# Side-chain replacements in a minibinder against a Granulicella aggregans peptidase M15C domain-containing protein

Target sequence: MDPRSETALSSVCPEFATKVRAASDALNADGTFILVVSGLRSADEQNALYAQGRTTTGKIVTNAKAGQSMHNYGLAADIVPYTTGNSGQVNWNASTPQFQHMVAAMKAQGLEWGGDWKGSLGDFDHFQLTELPASPSIAMRTDYGAGPADLSAIWDKATTGAYAV

Starting binder, 75 residues: MKKFLFVDLPKDMTKEEIEKKLEEAVKKSDNLLFSADSIELALILFNIALENPDYSKYSIQIKGYTVILSKNKPQ

Computed backbone of the complex, before any changes:
């Protein structure tokens, strides 16, 4: 796996990272390689994204403040396949067979794909741990608070079904 | 609390102009948010930062029109 992807996965929930790595290993066997383009997003990073198009210039890219994105919890990642090999350009087009091949491998590991969700904001590169709501619940946001320094307690709850809907 | 330097990438920037903008921005801050006029410009910057070893110590993230570079681990 690409070193940047390994670095991103080092900061997310270990059980989530294990499933992503297993999907990557299966994909690599047929010459498909992935890039984790976003993993854990800090409270400060999320609020900076939220500020764009509101208090700073640019286009609005999220309606989520800190604690309102699964990325803040290390329970989600944005993932895309390389167009060829394991470096260079990546494929952002979820309708292509290559992208859907990646999606199938992620689902085979039990991961949930944001492209299956209904709504005006399709999230076609988004994958997250299963048995979680699409967006952080009140219980999750309460546990997150202002952004804890250590997410291990939240990960324990996420992996034992405490946040399941 | 990290402060982010906001950097605009206006339309019609060349790859070379984007490279120079990135090089200048990293000298000013460890935490950068690039707001691009188009998804294509954001992807050009993302690929430059991803593929150049000079930026290997950055966490690099992209969300639509926006690229984030941060030297510290996500929290």
């Amino acid at each position: 796996m690409d070193p940047r992807s390994e670095t991103a996965l080092s900061s997310v929930c270990p059980e989530f990272a294990t499933k992503v790595r297993a999907a990557s290993d299966a994909l690599n066997a047929d010459g498909t390689f992935i890039l984790v383009v976003s993993g854990l997003r800090s409270a400060d990073e999320q609020n900076a994204l939220y500020a764009q198009g509101r208090t700073t210039t640019g286009k609005i890219v999220t309606n989520a403040k800190a604690g309102q994105s699964m990325h803040n919890y290390g329970l989600a990642a944005d993932i895309v396949p390389y167009t060829t090999g394991n470096s260079g350009q990546v494929n952002w087009n979820a309708s292509t067979p290559q992208f859907q091949h990646m999606v199938a491998a992620m689902k085979a590991q039990g991961l949930e794909w944001g492209g299956d969700w209904k709504g005006s904001l399709g999230d076609f590169d988004h994958f997250q741990l299963t048995e979680l709501p699409a967006s952080p619940s009140i219980a999750m946001r309460t546990d997150y608070g202002a952004g804890p320094a250590d997410l291990s307690a939240i990960w324990d709850k996420a992996t034992t079904g405490a946040y399941a809907v | 609390m990290k402060k982010f330097l906001f950097v605009d990438l206006p339309k019609d920037m060349t790859k070379e102009e984007i490279e120079k903008k990135l090089e200048e921005a990293v000298k000013k801050s460890d935490n950068l948010l690039f707001s691009a006029d188009s998804i294509e410009l954001a992807l050009i910057l993302f690929n430059i930062a991803l593929e150049n070893p000079d930026y290997s110590k950055y966490s690099i993230q992209i969300k639509g029109y926006t690229v984030i570079l941060s030297k510290n681990k996500p929290q």

The site includes a helical stretch of the target carrying D44, E45, A48 and L49, followed by a loop running through Q52, T56, T57, K59 and V61. The target's strand residues L35, V37 and S38 also contribute, along with R4, R41, V90, W92, D78 and D123. All structures here are computed, and every gain or loss in binding is a prediction rather than a measurement.

Each step modifies the incumbent, the best design so far, and is compared with it. Replacements always refer to the binder.

## The target's helix and neighbouring loop

Step 1 combines D37→W, A49→V and Y55→R, and the result is a poorer predicted binder. In the incumbent, loop residue D37 hydrogen-bonds through backbone with the target's K59, helical A49 grazes the target's R4, and Y55 has no consistent partner. The variant cannot be placed reliably, so its contacts are unknown. Losing an acid near K59 might matter, but the three effects cannot be separated.

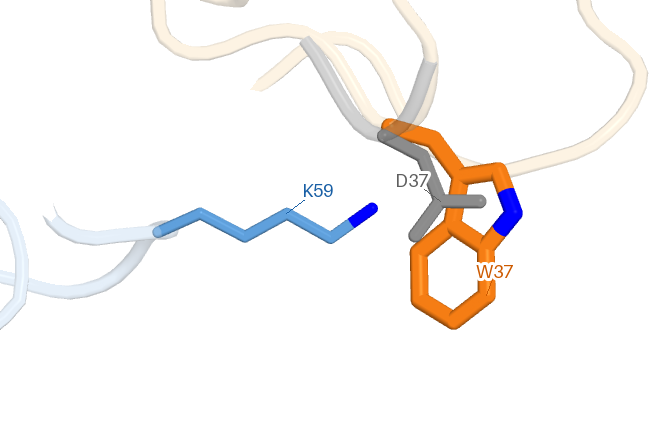
D37→W near the target's K59, superimposed on the earlier pose, with the old side chain gray, the new one orange and target residues blue. Here and below, any dashes link polar atoms that lie close in one sampled model; some don't hold up in repeat predictions, and the text doesn't count them.

Step 2 makes F4→L, L33→Y and D37→Y. This variant is expected to be a weaker binder, and its position on the target is uncertain. The binder's F4 lies against the target's D44, E45 and A48, while L33, on the second strand, covers A48 and L49. Shrinking one hydrophobic side chain and enlarging the other may spoil the fit to this helix, though the D37 replacement could also be responsible.

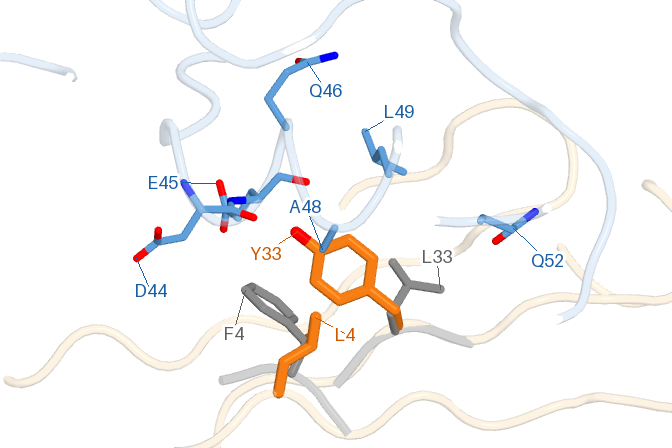
L33→Y and F4→L overlaid on the earlier pose, near the target's D44, E45, A48 and L49.

With Q61→D alone, step 3 yields a poorer predicted binder. Q61, on the binder's third strand, rests against the target's S38 and hydrogen-bonds to E45. No dependable pose emerges with aspartate, which is shorter and probably puts an unwelcome negative charge near E45.

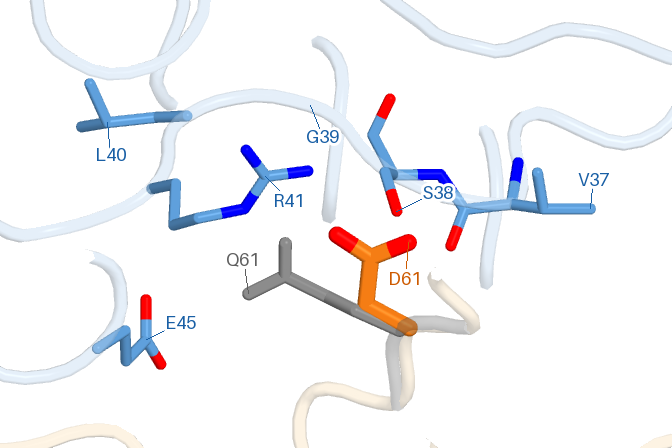
Q61→D superimposed on the earlier pose, with the target's S38, R41 and E45.

Step 4 tries F6→Y on the first strand, giving a better predicted binder that becomes the incumbent. Phenylalanine sits against the target's A48 and T56. Tyrosine keeps both contacts and adds a hydrogen bond to the backbone of A48, the likely source of its advantage over phenylalanine.

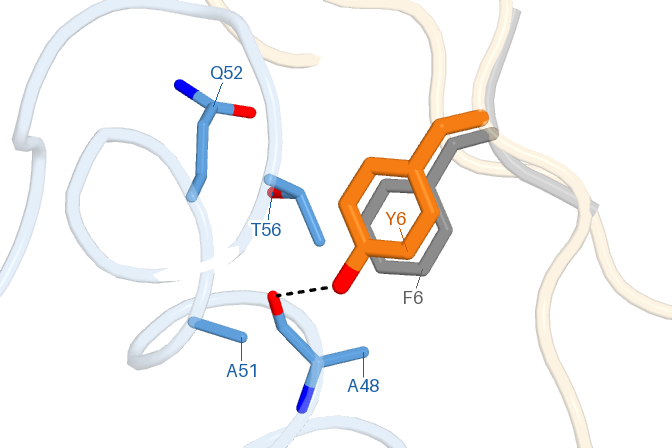
F6→Y beside the target's A48 and T56.

Step 5 brings together Y6→W, I62→W and S70→Y, and is expected to produce a much weaker binder. The original side chains all have partners on the target: Y6 bonds to A48, I62 nestles against V37 and W92, and S70, on the fourth strand, hydrogen-bonds to E45. The variant has no trustworthy pose. Three larger side chains may crowd the interface, but none can be singled out.

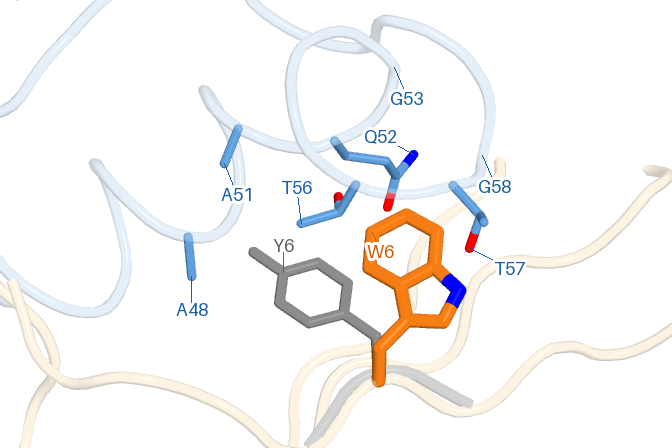
Y6→W overlaid on the earlier pose, near the target's A48, Q52 and T56.

## The binder's third and fourth strands

Q61→K, in step 6, leaves predicted binding essentially unchanged, so the incumbent stays. Glutamine here touches the target's S38 and hydrogen-bonds to R41 and E45. Lysine instead bonds to the backbone of L40 and lies along E45, forming a salt bridge with it. The exchange seems roughly even. Together with step 3, it suggests that this spot accepts a long hydrogen-bond donor, neutral or positive, more readily than a short acid.

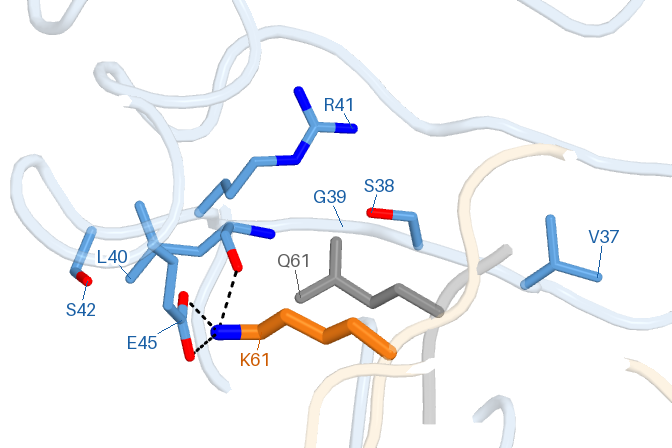
Q61→K among the target's S38, L40, R41 and E45.

Step 7 is T66→H, a far poorer predicted binder. On the fourth strand, threonine fits against the target's L49, Q52 and V61 and hydrogen-bonds to Q52. With histidine, the binder's placement becomes uncertain. The ring is plausibly too large for a space where threonine supplies both a methyl group and a hydroxyl.

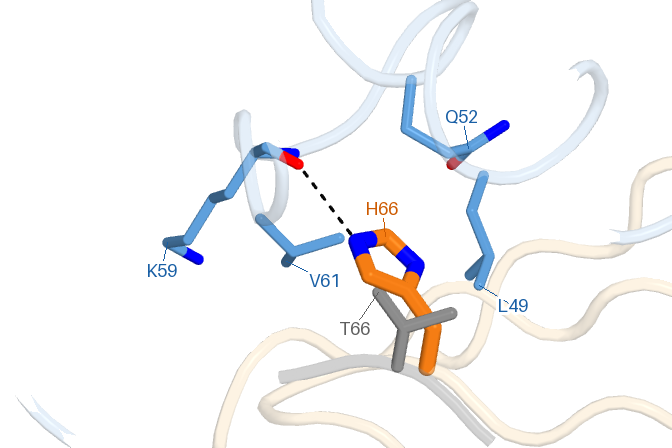
T66→H with the target's L49, Q52 and V61.

Step 8 combines L50→F, Q61→K and I62→L. The design is expected to be a stronger binder, and all three carry forward. On the binder's second helix, L50 touches the target's R4 and L35, with a backbone hydrogen bond to R4, whereas F50 lies against P3, R4 and T7. K61 repeats its contacts from step 6.

L62 stays against the target's V37 and makes a backbone-to-backbone hydrogen bond with it, also seen in the starting design, but loses isoleucine's contact with W92. That tryptophan also swaps the binder's L43 for I39 as a partner. Since lysine alone makes little difference, the gain probably involves the other replacements or the combination.

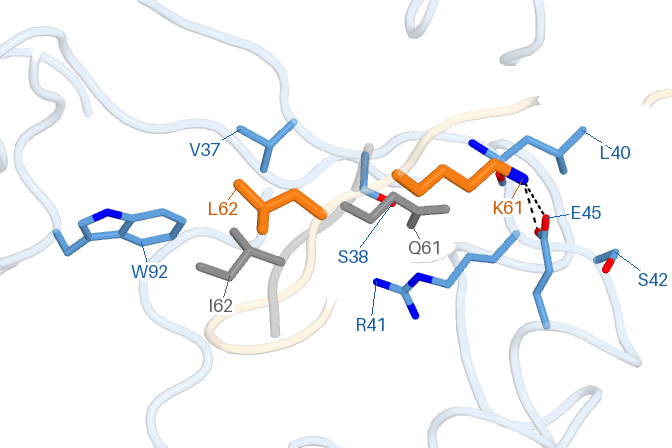
Q61→K and I62→L near the target's V37, L40, E45 and W92.

## Around the target's T56 and K59

In step 9, Y6→E gives a much poorer predicted binder. Glutamate still touches the target's T56 and hydrogen-bonds to T57, including its backbone, but gives up tyrosine's hold on A48. Elsewhere, the binder's D8 loses its hydrogen bond to T57, and L33 loses the target's L49. The new acid may compete with nearby D8 and shift the sheet, so new hydrogen bonds need not add up to a gain.

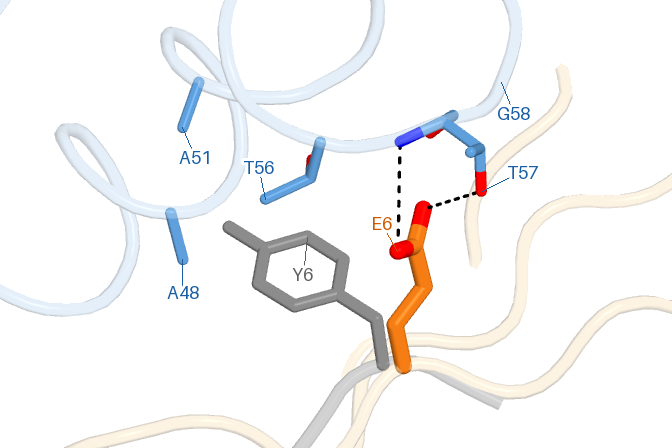
Y6→E beside the target's A48, T56 and T57.

Step 10, D37→E, makes no appreciable difference to predicted binding and is not kept. Aspartate now only brushes the target's K59, while glutamate makes a backbone hydrogen bond with it. Both carry the same charge, and the extra length seems to matter little in this loop.

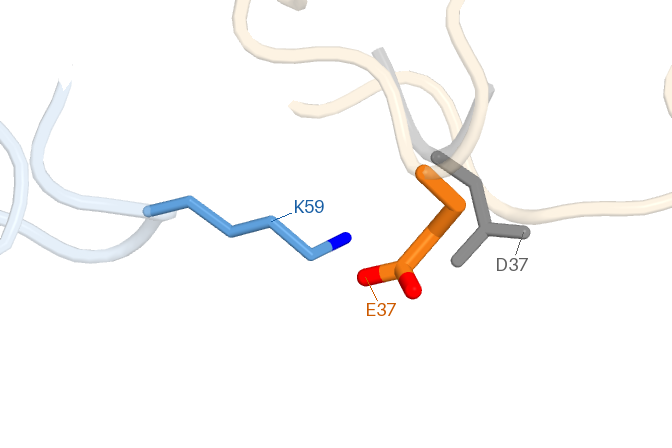
D37→E next to the target's K59.

Step 11 pairs Y6→T with Y65→T, and this better predicted binder takes over as incumbent. T6 gives up the hydrogen bond and packing at the target's A48 and only skims T56 and T57. In a binder loop, Y65 rests on the target's K59, which T65 scarcely reaches. The contacts do not explain the gain, and neither replacement is tested alone. Evidently the tyrosine bond from step 4 is dispensable in this combination.

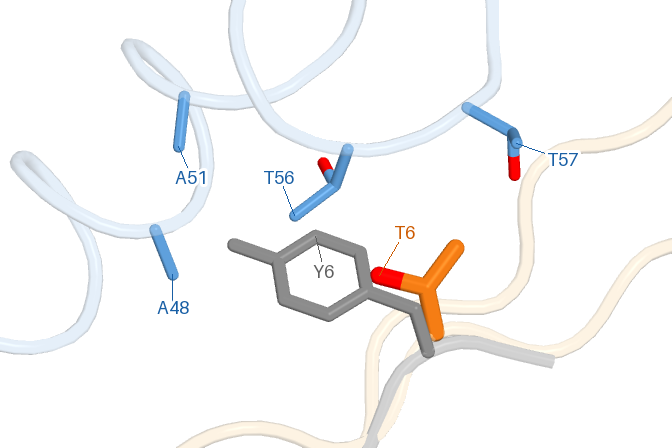
Y6→T near the target's A48, T56 and T57.

## The hydrophobic contacts and their charged neighbours

Step 12 makes L33→M, S35→L and F50→L, and the variant is expected to be a much weaker binder, with no reliable pose. In the incumbent, L33 covers the target's A48 and L49, S35 lightly touches Q52 and T57 through K59, and F50 meets R4 and T7. Leucine could crowd the polar loop beside position 35, but the other two replacements may contribute as well.

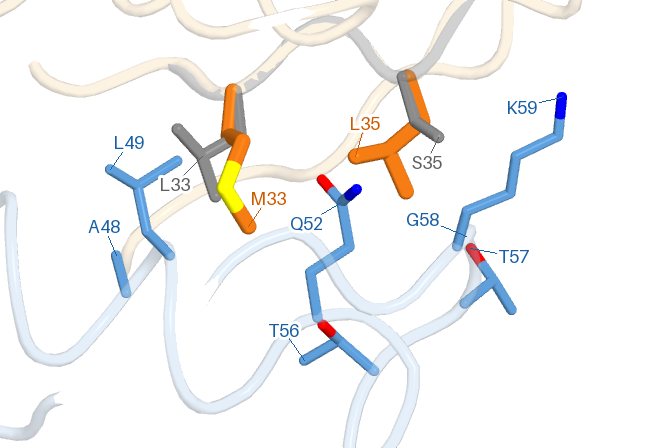
L33→M and S35→L superimposed on the earlier pose, near the target's A48, L49, Q52 and K59.

F4→V and I39→V make up step 13, a far poorer predicted binder. V4 keeps only the target's A48, losing D44 and E45, and the binder's K2 loses its packing and backbone hydrogen bond with D44. V39 still touches the target's W92, as isoleucine does. A new salt bridge between the binder's K63 and the target's D78 does not compensate. The lost contacts point toward position 4, although this step does not isolate it.

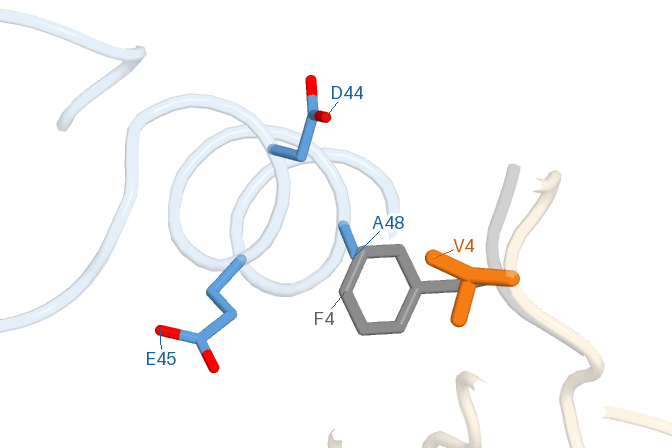
F4→V beside the target's D44, E45 and A48.

Step 14 tests K63→L on the third strand, which is expected to give a weaker binder. Lysine lies across the target's L49 and V61 and forms a salt bridge with D123, though it sits close to the positively charged R41. Leucine keeps the hydrophobic contacts and packs against R41, but cannot pair with D123. The salt bridge appears to be worth more than relief from the nearby like charge.

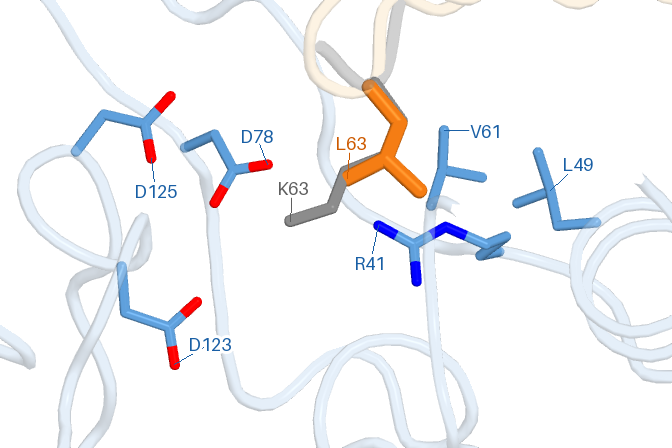
K63→L among the target's R41, L49, V61 and D123.

With L43→F on the second helix, step 15 gives a better predicted binder and a new incumbent. Leucine touches only the target's V90, while phenylalanine reaches L35, V90 and W92. The larger ring probably fills this hydrophobic patch more completely. The binder's I68 also picks up a contact with the target's R41.

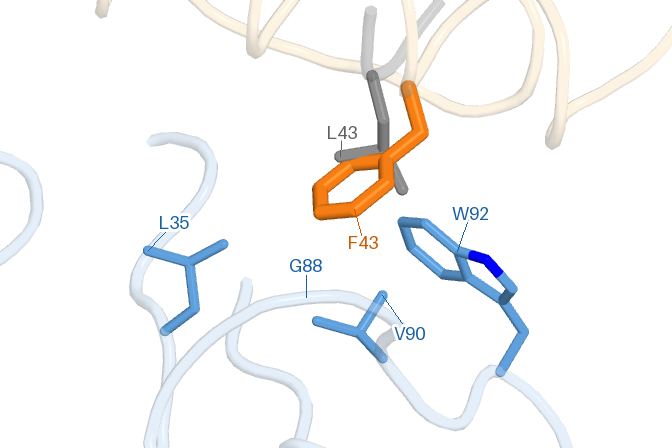
L43→F with the target's L35, V90 and W92.

Step 16 combines T6→S, A36→D and S70→D, producing a much poorer predicted binder that cannot be placed with confidence. T6 and A36 only graze the target, at T56 and T57 and at K59 respectively, whereas S70 touches and hydrogen-bonds to the target's E45. An aspartate facing that glutamate is a plausible culprit, echoing step 3, but it is not tested alone.

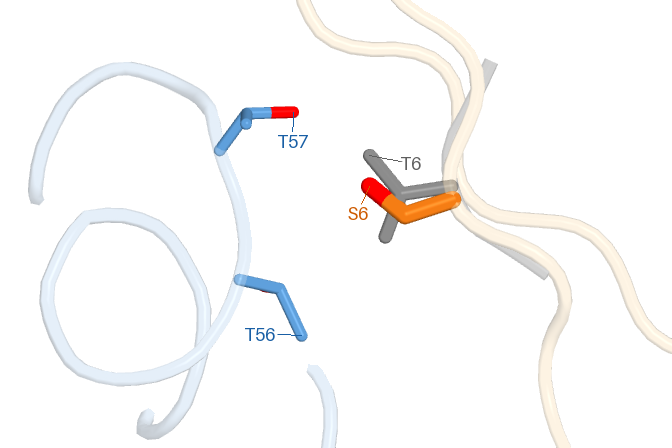
T6→S overlaid on the earlier pose, near the target's T56 and T57.

## The interface as a whole

The best design comes from step 15. It carries F6→T, L43→F, L50→F, Q61→K, I62→L and Y65→T, and is expected to be a much stronger binder than the starting design, with a confidently modelled interface.

Final sequence: MKKFLTVDLPKDMTKEEIEKKLEEAVKKSDNLLFSADSIELAFILFNIAFENPDYSKYSIKLKGTTVILSKNKPQ

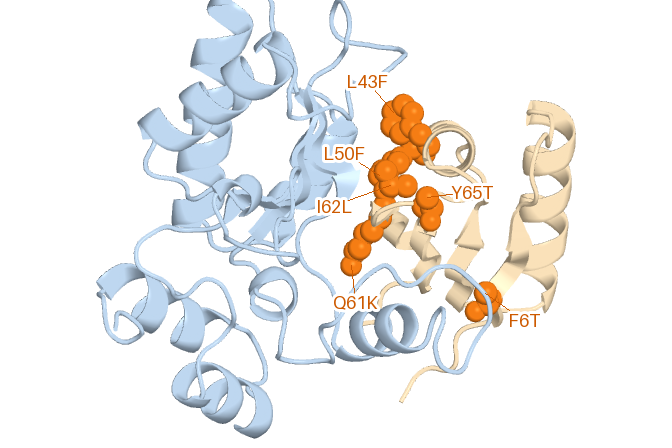
The final complex, with the target pale blue, the binder pale orange and side chains that differ from the start as orange spheres.

The predictions favor hydrophobic coverage of two areas of the target. Its L35, V37, V90 and W92 patch is covered by the binder's I39, F43, F46 and L62, with the clearest evidence for an aromatic ring at 43. L62 also pairs its backbone with V37, while F50 and N47 engage the target's nearby R4. Along the target's helix, the binder's F4, L33 and I68 provide the packing, and K2 holds D44.

Among polar contacts, the predictions favor hydrogen-bond donors facing the target's E45: lysine or glutamine at binder position 61, with serine retained at 70. They also favor lysine at 63 to reach the target's D123, and compact threonine at 66 against Q52. Position 6 accommodates tyrosine, or threonine when paired with T65, and position 37 takes either acid.

The predictions argue against aspartate at 61, glutamate at 6, histidine at 66 and leucine at 63. Shrinking F4, putting an acid at 70 and adding several bulky residues at once also look unfavorable, though that evidence comes only from combined replacements.